# A minibinder against an archaeal cobalamin-binding protein

The surface covered by the binder was mostly helical, with a hydrophobic stretch bordered by loops and charged side chains. It belonged to a cobalamin-binding protein, possibly a single domain, from a Candidatus Bathyarchaeota archaeon. The 71-residue binder met it with two helices, the long loop between them and part of a strand. All structures and binding outcomes here were computed, and none was measured.

Target sequence: MPNQNLENLIECVVQLDLRSAKSLVEKLLDEGVDPYTIITEGLSKGMERVGIRYEKGEYFLSELLAATAVMKGAMKILEPHIKIEQKKKGTIVIGTVRGDLHDVGKNIFMGLAQAAGFNVIDLGVDVPTERFVEAVRQYRPDILGMSALITTTIDEMEIVIKALESSGLRNSVKVILGGAPVTGEFGKSIGADAAVNDAMTGLRICSRWIDESKTK

Starting binder: SSRFEQMAASLEGAFLTAYAEGQVEPLTPKTFTREEARELAAEIVDVFPKLDASLVETPDGRFRLRIEPKQ

This is the structural model for those sequences.
Amino acid sequence: MPNQNLENLIECVVQLDLRSAKSLVEKLLDEGVDPYTIITEGLSKGMERVGIRYEKGEYFLSELLAATAVMKGAMKILEPHIKIEQKKKGTIVIGTVRGDLHDVGKNIFMGLAQAAGFNVIDLGVDVPTERFVEAVRQYRPDILGMSALITTTIDEMEIVIKALESSGLRNSVKVILGGAPVTGEFGKSIGADAAVNDAMTGLRICSRWIDESKTK
Amino acid sequence: SSRFEQMAASLEGAFLTAYAEGQVEPLTPKTFTREEARELAAEIVDVFPKLDASLVETPDGRFRLRIEPKQ
């Protein structure tokens, strides 16, 4: 049966209503709703709706920060009730390629993916090819993300993909590319699984890949 | 650190870079009562250790939040 207080909690996150969000979490706990359900079906879904508004330009980065504060304020009430670590949705390794220092889009994507339940391993910026390959070998992620904002650095993306192939790792991981100079045609030409220009589109693709792996 | 702590750090980093590049509107479009704004500002400062939040009164007696890097 749908819980109206869970839907109300989602709306409180979207509306940046800290006080009501805290009150609803307390009410849901008093009703016996599982803390992990409150997180996944309330807080994370609220943050997803905020992310959609951000993608549409209806919300700004300041609203993402405020929604994060609402989510964290609600989490403080939930923390004493959490006994077992929640199973992660999947693992993403992400970095900005060699020669590139841009991280705003990467960090927004990471924040939204973390809110959605992904385990995210950030390699940082100016990441050498061998570091991406070692990270895929070491962490065995479901997804490798690469970011670039400079036209000349996007060539590093192909170098990484070829290095994964040479190492026998290419088929173990889905590869998603991000950044303003990256097109779908470029991504396809270098053998990536997807190329995106915004964080929410990237997150939707990653979630689809995880859901598809679970059905087979 | 927890994925929620990591989420906050990721978004703080994005904000700081975008702000330095002049790509951030520091005022929230949404308005709040004084008490709502004070509580939310306090939470923002707690969640984002490199940021400050302050209250800006609107003509109708409500408040916007201004989010900026700490000095």
């Amino acid at each position: 049966m749908p819980n109206q207080n869970l839907e109300n909690l989602i709306e409180c996150v979207v509306q940046l209503d800290l006080r009501s969000a805290k009150s609803l979490v307390e009410k849901l706990l008093d009703e016996g709703v599982d803390p992990y359900t409150i997180i996944t079906e309330g807080l994370s879904k609220g943050m997803e709706r905020v992310g959609i508004r951000y993608e549409k330009g209806e919300y700004f980065l300041s609203e993402l920060l405020a929604a994060t504060a609402v989510m964290k304020g609600a989490m403080k009430i939930l923390e004493p009730h959490i006994k077992i670590e929640q199973k992660k949705k999947g693992t993403i390794v992400i970095g900005t390629v060699r020669g590139d220092l841009h991280d705003v889009g990467k960090n927004i994507f990471m924040g939204l993916a973390q809110a959605a339940g992904f385990n995210v391993i950030d390699l940082g910026v100016d990441v050498p090819t061998e570091r991406f390959v070692e990270a895929v070998r070491q962490y065995r992620p479901d997804i490798l993300g690469m970011s670039a904002l400079i036209t000349t650095t996007i060539d590093e993306m192909e170098i990484v993909i070829k290095a994964l192939e040479s190492s026998g790792l290419r088929n173990s991981v889905k590869v998603i590319l991000g950044g303003a100079p990256v097109t779908g045609e470029f991504g396809k030409s270098i053998g990536a699984d997807a190329a995106v220009n915004d964080a929410m589109t990237g997150l939707r693709i990653c979630s689809r890949w995880i859901d598809e792996s679970k059905t087979k | 650190s927890s994925r929620f702590e990591q989420m906050a750090a990721s978004l703080e980093g994005a904000f700081l870079t975008a702000y330095a590049e002049g790509q951030v509107e520091p005022l929230t479009p949404k308005t709040f009562t004084r008490e709502e704004a004070r509580e939310l500002a306090a939470e923002i400062v707690d969640v984002f250790p490199k940021l400050d939040a302050s209250l800006v009164e609107t003509p109708d007696g409500r408040f916007r939040l201004r989010i900026e890097p700490k000095q």

## The connecting loop and its flanking helices

The first variant put tyrosine in place of the binder's Leu27, which grazed target Ser62, and valine in place of Pro29, which lay against target Phe60 and Glu63. It looked like a better binder in the prediction and became the working design. Tyr27 made only light contact, while Val29 added packing against target Tyr59 and a backbone hydrogen bond to Glu63. Replacing proline frees a backbone NH, which may have helped, but neither change was tested alone.

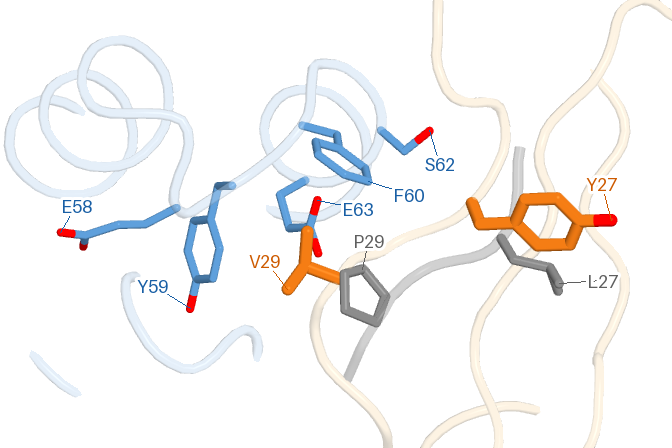
Valine for Pro29 and tyrosine for Leu27 near target Tyr59, Phe60, Ser62 and Glu63, with old side chains gray, new ones orange and target residues blue. These views use one predicted model apiece and draw its polar contacts as dashes; some don't hold up in repeat predictions, and the text doesn't count them.

Next came valine in place of Ala18, which rested on target Val104, and lysine in place of Thr28, which rested on target Ser62 and Glu63. This variant was predicted to bind far worse than the working design. The binder shifted, and neither new residue held a steady contact. Either larger side chain could have disturbed a close fit.

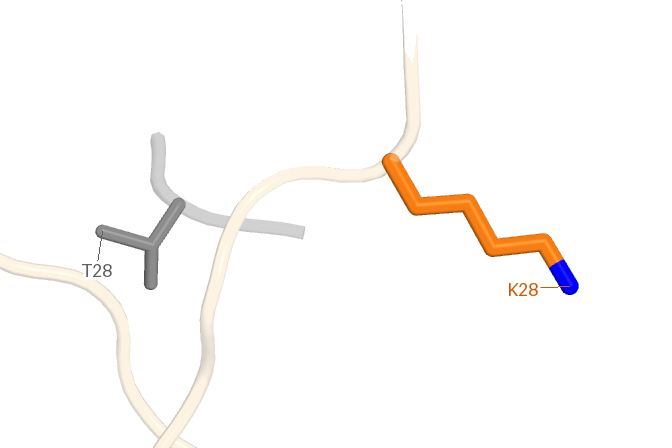
Lysine for Thr28, with the old binder overlaid on the new pose and no target residue near enough to draw.

Leucine in place of Arg3 was paired with tryptophan in place of Ile44. The arginine had hydrogen-bonded to target Ser44 and touched Gly117, and the isoleucine had packed against target Ala66. Predicted binding resembled that of the working design, which was retained. Leu3 found no steady partner, while Trp44 covered target Leu65 and Ala66 and binder Ile67 lost its contacts. Gains and losses may have cancelled.

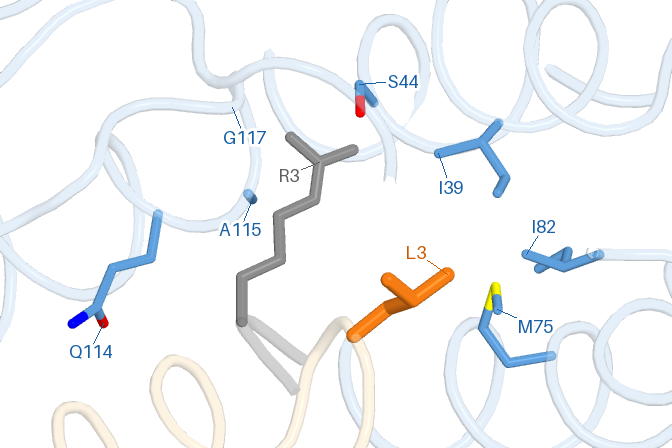
Leucine for Arg3, with target residues including Ser44, Gln114 and Gly117.

Another variant had phenylalanine in place of Tyr27, which brushed target Phe60, Ser62 and Glu63, and alanine in place of Glu39, which formed a salt bridge with target Arg19. Following these changes, the binder was expected to bind as strongly as before, and neither was kept. Both new residues made only glancing contacts. The tyrosine hydroxyl and the salt bridge both seemed dispensable.

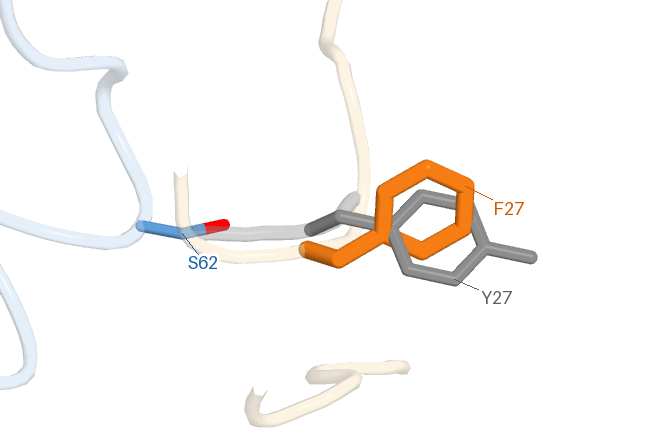
Phenylalanine for Tyr27 beside target Ser62.

Aspartate was tried in place of Glu35, a second-helix residue then without a steady target contact. The modelled variant looked neither better nor worse and was set aside. Asp35 only skimmed target Arg19, probably too lightly to matter.

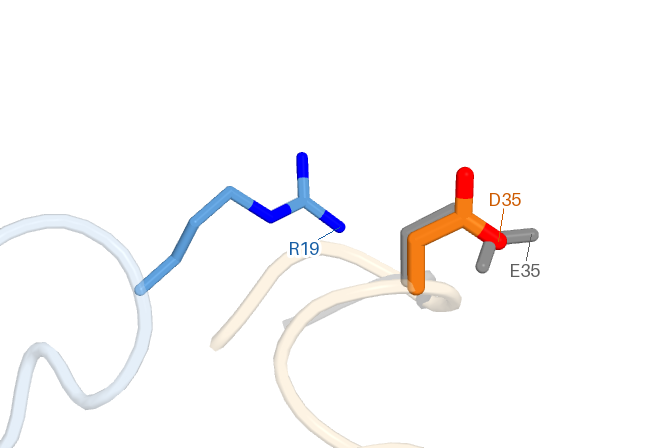
Aspartate for Glu35 near target Arg19.

## The inner face of the first helix

Alanine went in place of Ser10, which packed against target Met110 and hydrogen-bonded to Gln114. The variant probably bound worse, by the prediction, and was dropped. Ala10 touched target Asn107 and Met110, but a methyl group cannot form a hydrogen bond. That loss was the likely cost, even though binder Arg3 and Gln6 gained bonds to target Gln114.

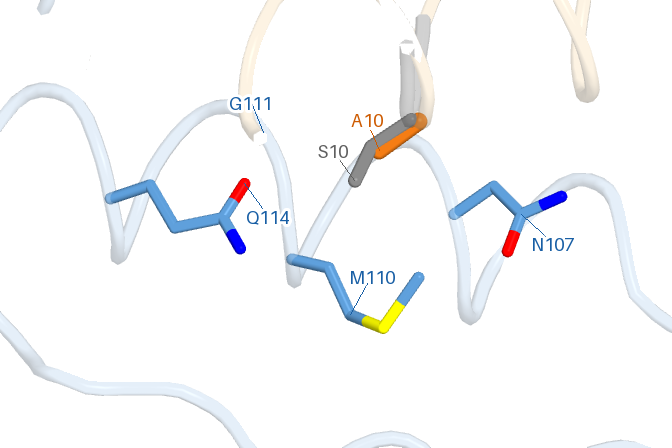
Alanine for Ser10 among target Asn107, Met110, Gly111 and Gln114.

Proline in place of Glu5, which grazed target Lys72, came with glutamine in place of Leu11, which sat against target Leu64 and Gly111. Computed binding trailed that of the working design. The pose moved, Pro5 had no steady contact, and Gln11 kept target Leu64 while hydrogen-bonding to Thr68. A polar amide may have suited this nonpolar site poorly, or the proline may have distorted the helix.

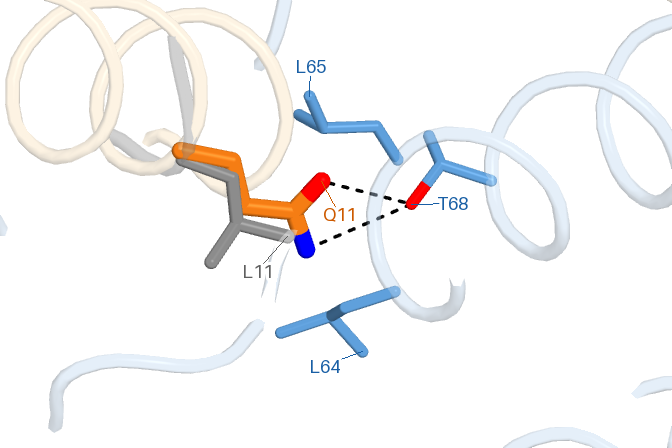
Glutamine for Leu11 near target Leu64, Leu65 and Thr68, with the old binder overlaid on the new pose.

Phenylalanine in place of Leu11 then altered the same contact with target Leu64 and Gly111. Following this change, the binder was predicted to bind more strongly, and it became the working design. Phe11 kept both partners and also reached target Met47, Ile108 and Leu112. The ring apparently filled a hydrophobic pocket that leucine had only partly occupied.

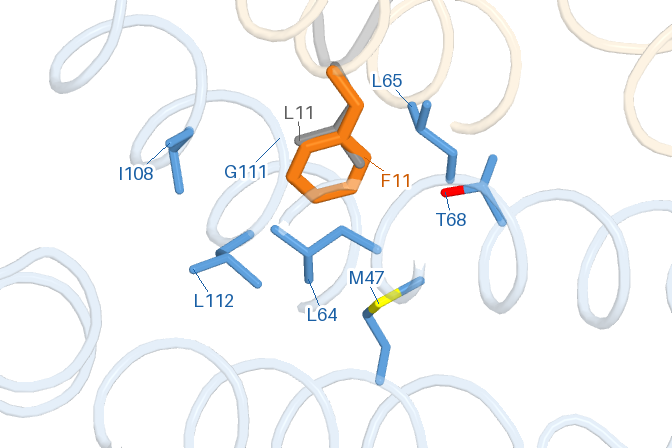
Phenylalanine for Leu11 among target Met47, Leu64, Ile108, Gly111 and Leu112.

## Polar margins of the loop and first helix

Serine in place of Tyr27 removed the ring that brushed target Phe60, Ser62 and Glu63. The variant looked like neither a better nor a worse binder in the model, so tyrosine stayed. Ser27 still grazed the first two, suggesting that the ring contributed little.

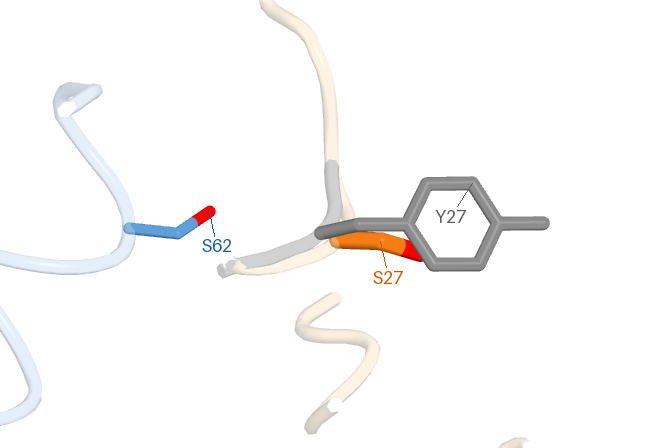
Serine for Tyr27 beside target Ser62.

Asparagine in place of Ser10 revisited the contact with target Met110 and the hydrogen bond to Gln114. This variant was predicted to bind about equally and was not adopted. Asn10 preserved both interactions and also touched target Asn107. Together with the alanine result, this pointed to a preference for a hydrogen-bonding side chain.

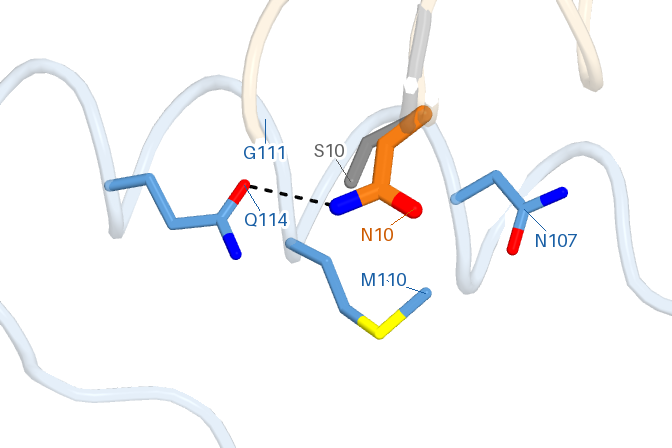
Asparagine for Ser10 among target Asn107, Met110, Gly111 and Gln114.

Arginine was put in place of Lys30, which packed against target Gln15 and Leu16, hydrogen-bonded to Gln15 and made a backbone bond to Glu63. Modelled binding resembled that of the working design, and lysine stayed. Arg30 kept these contacts, adding a bond to the target Gln15 backbone and packing against Tyr59. Either long, basic side chain seemed adequate.

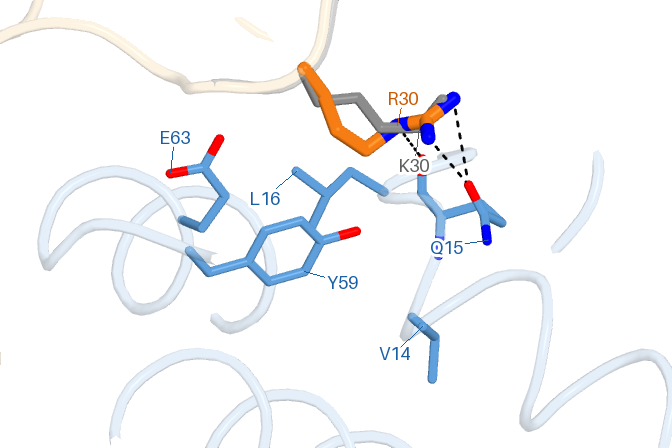
Arginine for Lys30 near target Gln15, Leu16, Tyr59 and Glu63.

Alanine went in place of Gly13, which lay just within reach of target Asn107. Following the change, predicted binding was as strong as before, and glycine was retained. Ala13 was equally peripheral. Alanine generally favors helices, but no benefit showed here.

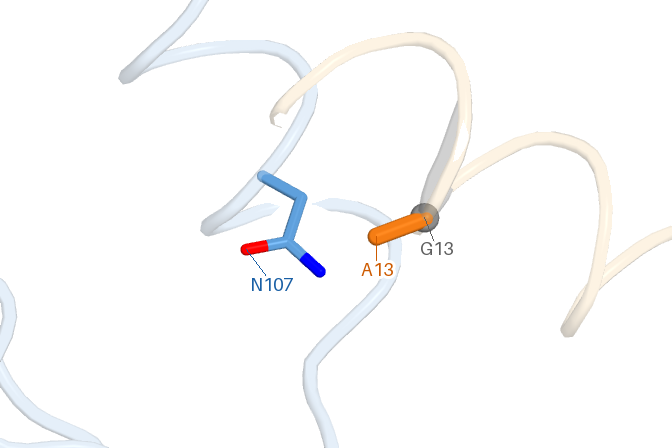
Alanine for Gly13 beside target Asn107.

Glutamate in place of Tyr27 introduced a charge where the ring had skimmed target Phe60, Ser62 and Glu63. The computed variant looked no better or worse and was left aside. Glu27 brushed only the first two, and presumably had room to avoid the like charge of target Glu63.

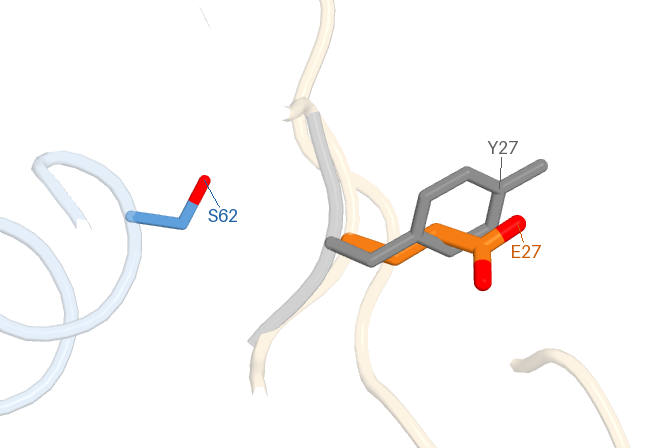
Glutamate for Tyr27 beside target Ser62.

## Contacts around target Glu63 and Arg19

Leucine in place of Ala8, which grazed target Thr68, accompanied threonine in place of Val29, which packed against target Tyr59, Phe60 and Glu63. The variant was predicted to bind worse and was discarded. Leu8 settled against target Thr68. Thr29 kept Phe60 and its backbone bond to Glu63, but traded its other packing for hydrogen bonds to Glu63 and the target Glu58 backbone. Lost nonpolar contact or crowding by the leucine could each have been responsible.

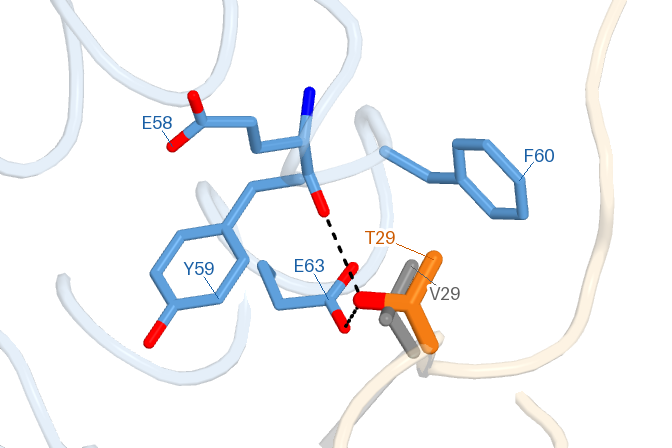
Threonine for Val29 near target Glu58, Tyr59, Phe60 and Glu63.

Isoleucine was tried in place of Tyr27, with its light contacts to target Phe60, Ser62 and Glu63. Predicted binding fell behind that of the working design. Ile27 packed more firmly against target Ser62 and Glu63, but binder Phe11, Phe15 and Ala18 lost touch with target Met47, Leu61 and Val104, respectively. Unlike the other residues tried here, isoleucine branches next to the backbone, which may have strained the loop and unsettled the first helix.

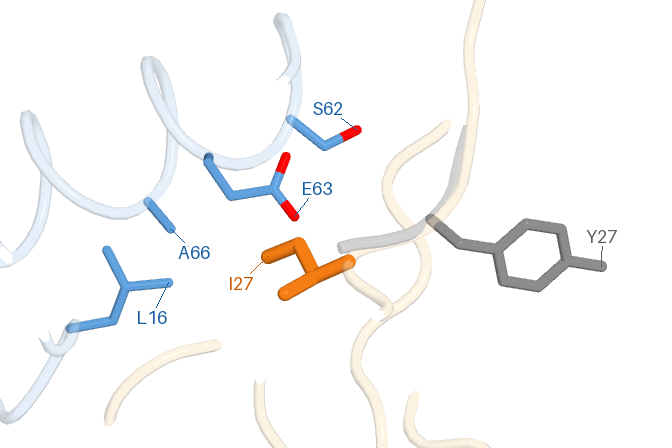
Isoleucine for Tyr27 near target Leu16, Ser62, Glu63 and Ala66.

Lysine in place of Glu35 reversed the charge of a residue that, in this working design, formed a salt bridge with target Arg19. Following the change, the binder was expected to bind as strongly as before, and glutamate stayed. Lys35 lay against target Arg19 despite their like charges, suggesting that solvent screened this edge.

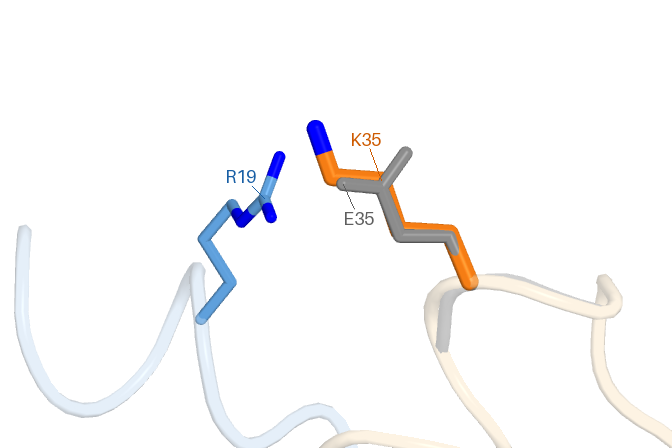
Lysine for Glu35 beside target Arg19.

## What the target's surface favored

The best design carried Phe11, Tyr27 and Val29. It was predicted to bind better than the starting binder, with a confidently modelled interface.

Final binder: SSRFEQMAASFEGAFLTAYAEGQVEPYTVKTFTREEARELAAEIVDVFPKLDASLVETPDGRFRLRIEPKQ

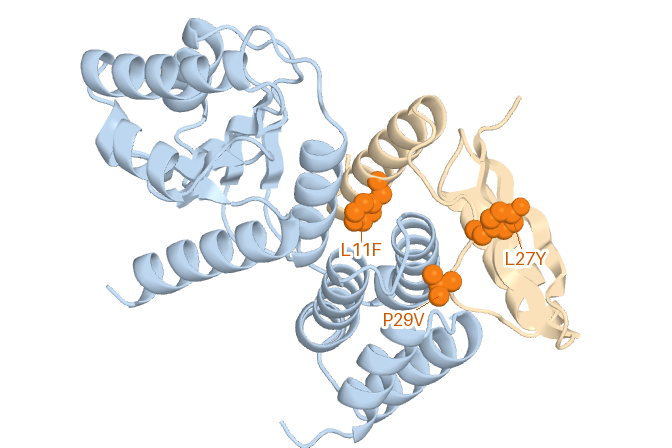
The final complex, with the target pale blue, the binder pale orange and side chains differing from the start as orange spheres.

The predictions most clearly favored an aromatic ring at binder position 11, facing target Met47, Leu64, Ile108 and Leu112, and a hydrogen-bonding serine or asparagine at position 10, facing target Gln114. Binder Phe4, Met7, Phe15 and Phe48 supplied further hydrophobic contact but were never varied. In the loop, the predictions supported valine at 29 against target Tyr59 and Phe60, though only from paired changes, and lysine or arginine at 30. Position 27 accepted aromatic, small or acidic side chains, and the salt bridges to target Arg19 each appeared expendable.

The predictions argued against alanine at binder position 10 and isoleucine at 27. They also disfavored three pairs whose members were never separated: Pro5 with Gln11, Leu8 with Thr29 and, above all, Val18 with Lys28.